Variants of a minibinder against the GTPase Der

The target was the EngA-type G domain of the GTPase Der from Rhodopseudomonas palustris.

Target sequence: FTLAIIGRPNVGKSTLFNRLVGQKLALVDDAPGVTRDRREGEGRLGDLNFTLIDTAGLDEGPKGSLTARMQEQTETAIELADALLFVFDARAGLTPNDRAFADFARRANKPVVLVANKSEGKSGEIGAMESYALGLGDPVQISAEHGEGMGELYDALRPLLPEPV

Starting binder sequence: SPEAERQARKALRKFKRILRFFQRSVELLEKRIREAIENGGYNPPLDEAITSFINAGQGATRALRGLIAAVRRL

Predicted structure:
């Protein structure tokens, strides 16, 4: 089962990736055909196990066409993943780029877990509530930096993954 | 059963959290209506607040139904 983390730059995608993998990216092997546009790791959350794809490498590309990079990132995630983790910065609030990502995620015909990162404090709570306008369901409030909200993330992911036997 | 009790408590916590989002969406809607009255009428920020209100309300309804289902398994 494969999850892909998507969202605009600087919303905490890499922090969440590292927390879910629990080990350094040194687990990314040098196998032929592995691209520099994607990081891949073995994610764990409680008794959940999944392949986690991070497109953070695409964040380092040319900045002149951010919408085109977001489209490519989303299309790659759709092709490789069984479900999407759409991450936004709740403290900063929604940006036009976040709304563009939401449009692509909504059209993907795959399960989307909407993740409101940096949700602590009043502004973070308000930002999480405002994400209902995206039409992607209830936001899961987390702080990837502090490890808060992982239980809620577990509860959102568990129905999407096969039950362990 | 202990499992049914755990699921009911979890469903209650989820319902309370989603209900809090709905309460905040009412506050945002009020703010955007006041701004629209003061600053020249219906506008995209007000439209988004209405959308958030509707969607958060639907979320609260789903969470309530989940809570009722969990309680019925007690």
């Amino acid at each position: 089962f494969t999850l892909a983390i998507i969202g605009r730059p600087n919303v905490g995608k890499s922090t969440l990736f590292n927390r879910l993998v629990g080990q350094k990216l040194a687990l990314v092997d040098d196998a032929p055909g592995v691209t520099r546009d994607r990081r891949e790791g073995e994610g764990r959350l409680g008794d959940l196990n999944f392949t986690l794809i991070d497109t953070a490498g695409l964040d380092e590309g040319p900045k002149g066409s951010l919408t085109a990079r977001m489209q490519e990132q989303t299309e790659t995630a759709i092709e490789l993943a069984d479900a999407l983790l759409f991450v936004f910065d709740a403290r900063a609030g929604l940006t036009p780029n976040d709304r563009a990502f939401a449009d692509f995620a909504r059209r993907a015909n795959k399960p989307v877990v909407l993740v409101a990162n940096k949700s602590e404090g009043k502004s973070g709570e308000i930002g999480a509530m405002e994400s209902y306008a995206l039409g992607l369901g209830d936001p899961v409030q987390i702080s990837a930096e502090h490890g808060e909200g992982m239980g809620e993330l577990y509860d959102a992911l568990r129905p999407l993954l096969p039950e362990p036997v | 059963s202990p499992e049914a009790e755990r699921q009911a408590r979890k469903a209650l916590r989820k319902f309370k959290r989603i209900l809090r989002f709905f309460q905040r969406s009412v506050e945002l809607l009020e703010k955007r209506i006041r701004e629209a009255i003061e600053n020249g009428g219906y506008n995209p920020p007000l439209d988004e607040a209405i959308t958030s209100f509707i969607n958060a309300g639907q979320g609260a309804t789903r969470a309530l139904r989940g809570l009722i289902a969990a309680v019925r398994r007690l």

All structures and outcomes described here were computed from models of the binding interface, and none was measured.

1. In this binder, I to L at position 18 did not appreciably alter predicted binding. The isoleucine, on the binder's first helix, lay against target D138, and leucine did the same. The two side chains are nonpolar and equal in size, so the contact apparently tolerated a different branching pattern. The starting design remained the incumbent.

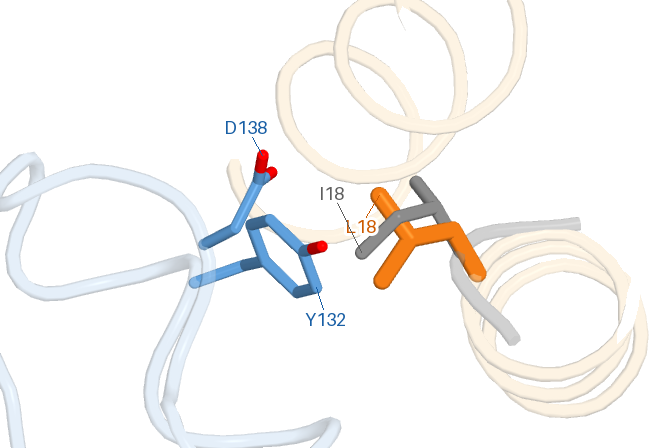
I to L at binder position 18 near target Y132 and D138, with the old side chain in gray, the new one in orange and target residues in blue. Throughout, dashed lines are the polar contacts of just the one model drawn; some don't hold up in repeat predictions, and the text doesn't count them.

2. The effect of F to L at position 21 was to raise predicted affinity. From the first helix, phenylalanine had rested on a largely nonpolar patch formed by target A128, M129, Y132, P139 and Q141. Leucine kept all these partners and added target E125, against which binder R24 now also settled. A smaller aliphatic group may have fitted this surface more comfortably than a rigid ring. The L21 variant became the incumbent.

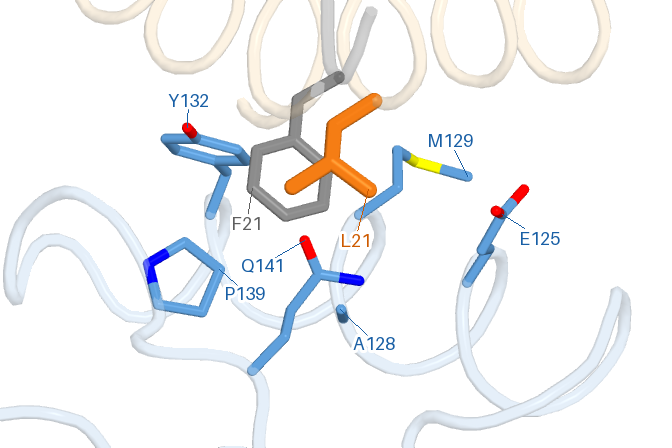
F to L at binder position 21, with target E125, A128, M129, Y132, P139 and Q141.

3. Against the target, A to M at position 56 made for a far worse predicted binder. Alanine, on the second helix, sat against target Y132, whereas methionine extended to target M129 as well. Binder L28 and S52 gained contacts, but binder L21 lost its hold on target A128 and M129, and binder I18 left target D138. The longer side chain probably crowded a close fit and displaced the existing packing. A56 was retained.

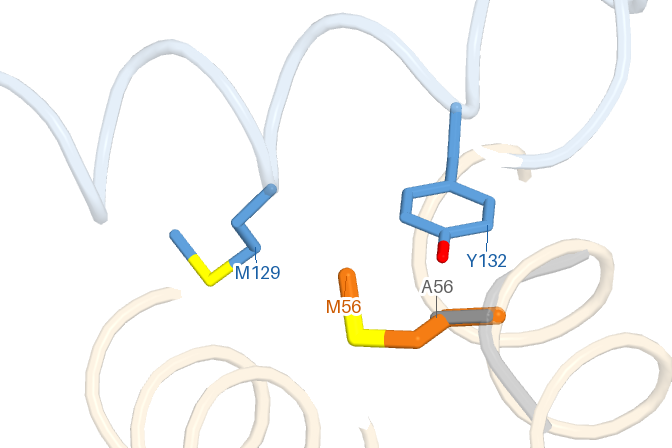
A to M at binder position 56, with target M129 and Y132.

4. With R to I at position 17 and G to S at position 59, the design ranked far below the incumbent in predicted binding. Binder R17, on the first helix, had formed hydrogen bonds to target Q141 and the backbone of target P139. Isoleucine, whose side chain cannot make such bonds, leaned on target E152 instead. On the second helix, G59 had only grazed target D138, while serine hydrogen-bonded to it and met target Y132. Binder I18 and L21 both lost packing. Either the missing arginine bonds or added bulk at position 59 could have been responsible, and neither edit was kept.

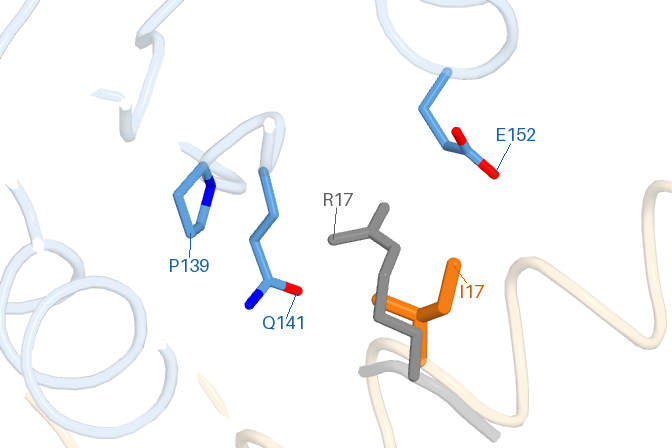
R to I at binder position 17, with target P139, Q141 and E152.

5. Once S to A at position 25 was in the sequence, expected affinity was essentially unchanged. Both small side chains rested on target M129 from the first helix, which suggested that the serine hydroxyl contributed little. Binder R24 and T51 shed some packing at no evident cost. The incumbent stood.

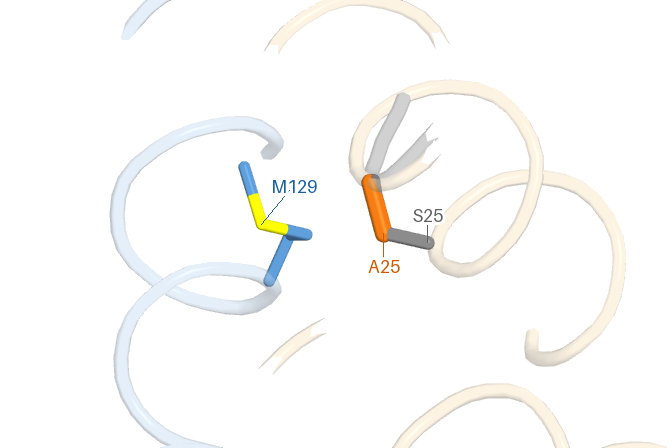
S to A at binder position 25, with target M129.

6. In this binder, A to Y at position 56 together with G to R at position 59 greatly reduced predicted binding. The original small residues had faced target Y132 and D138, respectively, from the second helix. The variant could not be placed reliably on the target, so its contacts were unknown. Two large side chains plausibly obstructed the approach of the helix, although their separate effects could not be told apart. Both edits were set aside.

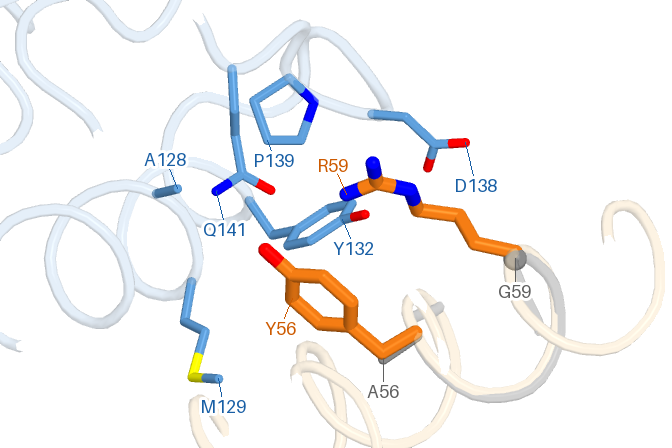
A to Y at binder position 56 and G to R at position 59, with the old binder laid onto the new pose near target A128, M129, Y132, D138, P139 and Q141.

7. The effect of S to F at position 25 was a steep fall in modelled affinity. Serine had fitted against target M129, but with phenylalanine the prediction gave no dependable arrangement of the complex. Since alanine had been tolerated, the likely difficulty was size: the space beside the target methionine seemed too tight for an aromatic ring. The edit was dropped.

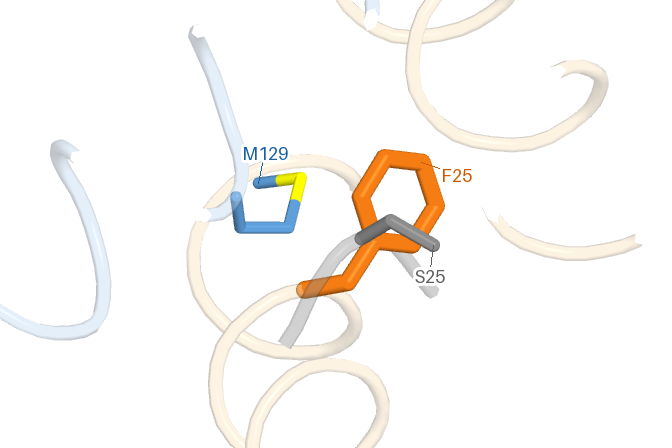
S to F at binder position 25, with target M129.

8. Against the target, N to R at position 55 made for a binder of about the same predicted strength. This second-helix asparagine lay against target Y132 and hydrogen-bonded to its backbone. Arginine preserved both interactions, added a bond to the backbone of target A133 and reached target G135. These gains may have been offset by the cost of ordering a long, flexible side chain, or by packing lost at binder R24 and T51. The incumbent kept N55.

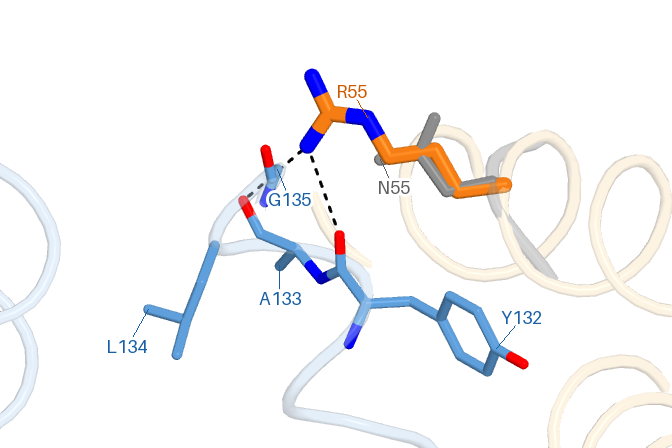
N to R at binder position 55, with target Y132, A133, L134 and G135.

9. Once I to V at position 18 was in place, predicted affinity was lower. Valine, one carbon smaller, lost the contact with target D138 and only brushed target Y132. Binder R24 and T51 also lost packing, but the same losses had carried no clear penalty in rounds 5 and 8. Taken with the tolerance for leucine, this suggested that position 18 needed enough length to reach the target loop. I18 stayed.

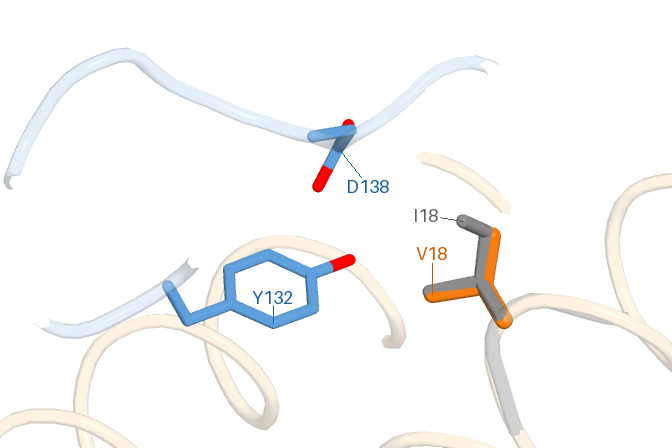
I to V at binder position 18, with target Y132 and D138.

10. With R to L at position 24 and S to A at position 25, the design ranked slightly above the incumbent in predicted binding. On the first helix, R24 had stretched across target K122, E125, I126 and M129, forming a salt bridge with E125. Leucine touched only E125 and M129, while binder A25 maintained the contact with target M129. Because the alanine edit alone had been neutral, the small gain probably came from leucine or from the pairing. Nonpolar cover for the methionine, and removal of a positive charge near target K122, may have outweighed the lost salt bridge. Both edits passed into the incumbent.

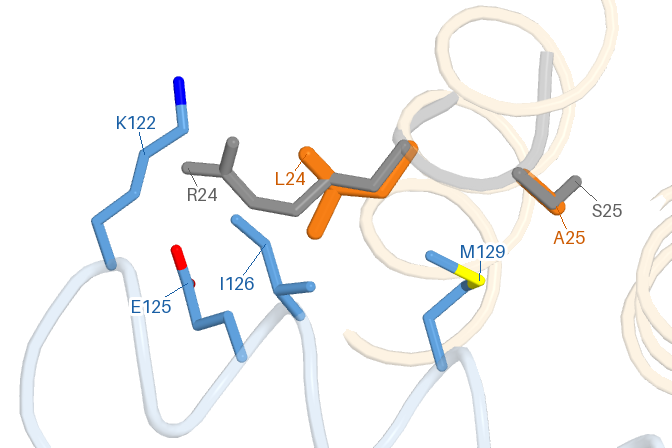
R to L at binder position 24 and S to A at position 25, with target K122, E125, I126 and M129.

11. In this binder, S to E at position 52 left computed binding about where it was. In the incumbent, this second-helix serine merely skimmed target M129, E130, Y132 and A133. Glutamate made fuller contact with M129, E130 and A133, while binder K10 and T51 lost some packing. Bringing a carboxylate near the acidic target E130 may have cancelled the benefit of filling the space. The edit was not carried forward.

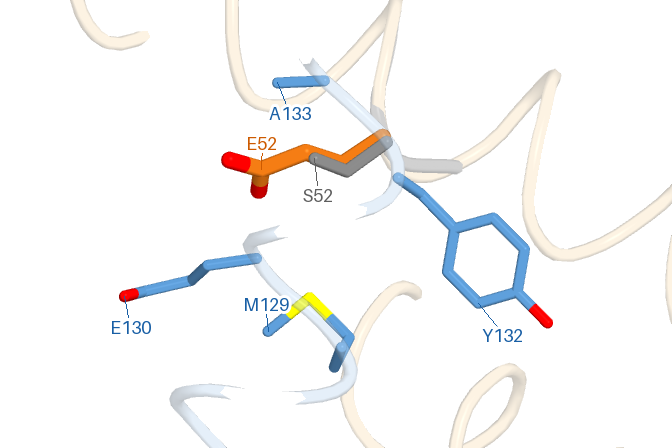
S to E at binder position 52, with target M129, E130, Y132 and A133.

12. The effect of I to R at position 18 was to keep predicted affinity roughly level. Like isoleucine, arginine lay against target D138, and it added salt bridges to target D138 and E152. Nearby, binder L21 exchanged its contact with target P139 for one with E125. The result again fitted a need for reach at position 18. The charge pairs brought no net reward, perhaps because charged groups must give up favorable contacts with water to form them. The incumbent was unchanged.

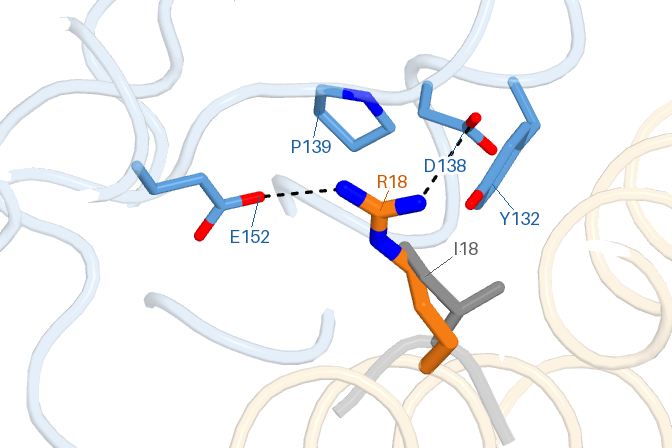
I to R at binder position 18, with target Y132, D138, P139 and E152.

13. Against the target, R to A at position 62 made for a binder predicted to be about as strong. Arginine on the second helix had formed a salt bridge with target D138, whereas alanine made no persistent contact. That bridge therefore seemed dispensable, although new contacts from binder R20 to target E125 and from binder S52 to the backbone of target E130 may have compensated. R62 was retained.

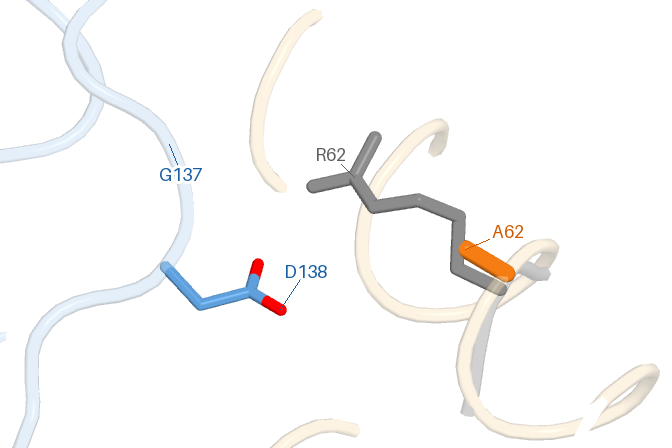
R to A at binder position 62, with target G137 and D138.

14. With S to I at position 52, the design ranked above the incumbent in predicted binding. Isoleucine turned the serine's glancing approach into packing against target M129, E130, Y132 and A133, though binder T51 lost contact with A133. Unlike glutamate, it engaged the target tyrosine and brought no charge, so filling this space with a nonpolar group was the likely source of the gain. The I52 variant became the incumbent.

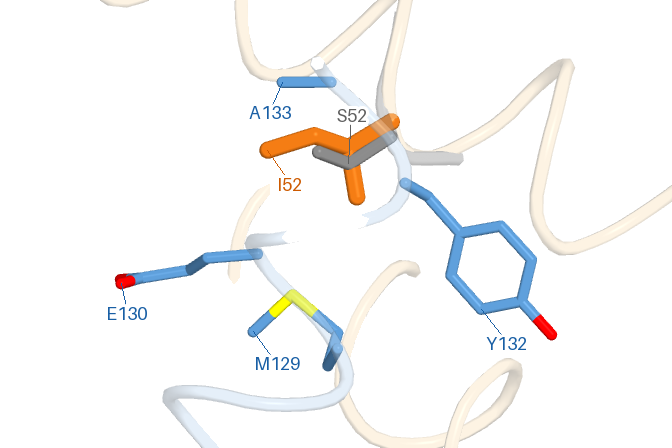
S to I at binder position 52, with target M129, E130, Y132 and A133.

15. Once E to Q at position 35 and N to R at position 55 were in the sequence, expected affinity was about the same. Position 35, on the first helix, had no lasting contact with the target in either form. R55 behaved as in round 8, preserving the asparagine's interactions with target Y132 while adding a bond to the backbone of target A133 and contact with target G135. The extra contacts again came with no evident advantage, and neither edit was adopted.

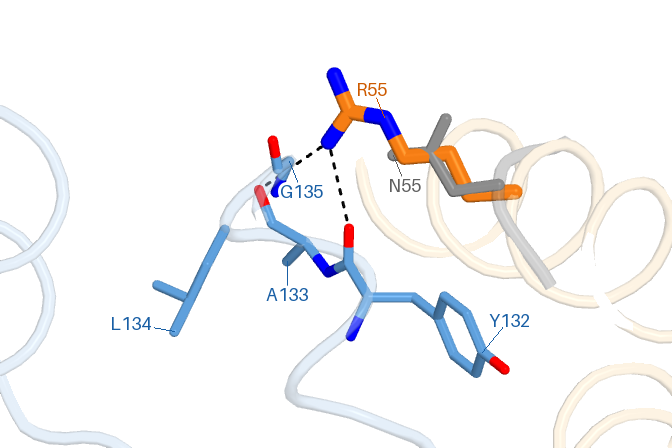
N to R at binder position 55, with target Y132, A133, L134 and G135.

The best design overall was the incumbent from round 14, which ranked far above the start in predicted binding. It carried F to L at position 21, R to L at position 24, S to A at position 25 and S to I at position 52, and its interface was modelled with confidence.

Final binder sequence: SPEAERQARKALRKFKRILRLFQLAVELLEKRIREAIENGGYNPPLDEAITIFINAGQGATRALRGLIAAVRRL

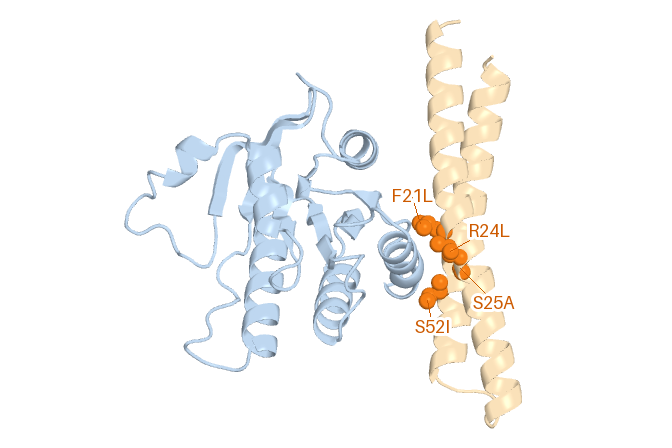
The whole final complex, with the target in pale blue, the binder in pale orange and side chains that differ from the start as orange spheres.

The predictions favored a close nonpolar fit around target M129 and Y132, supplied by both binder helices. Leucine was preferred to phenylalanine at binder position 21, and isoleucine to serine or glutamate at position 52. Leucine at position 24, tested alongside A25, appeared to help slightly, and binder L28 also covered the target methionine. Binder position 18 needed a side chain long enough to reach target D138, which isoleucine, leucine and arginine all provided. At binder position 55, either asparagine or arginine supplied a hydrogen bond to the backbone of target Y132.

The predictions also favored small residues where the binder approached most closely: serine or alanine at position 25 and alanine at position 56. Bulk at these sites, and shortening to valine at position 18, were the changes to avoid. Keeping binder R17 and G59 was the cautious choice, since each was altered only within paired edits that fared far worse. Salt bridges from binder K10, R20, E48 and R62 to target D155, E125, R99 and D138, respectively, surrounded the final interface, but adding or removing a bridge to D138 made little difference to predicted affinity.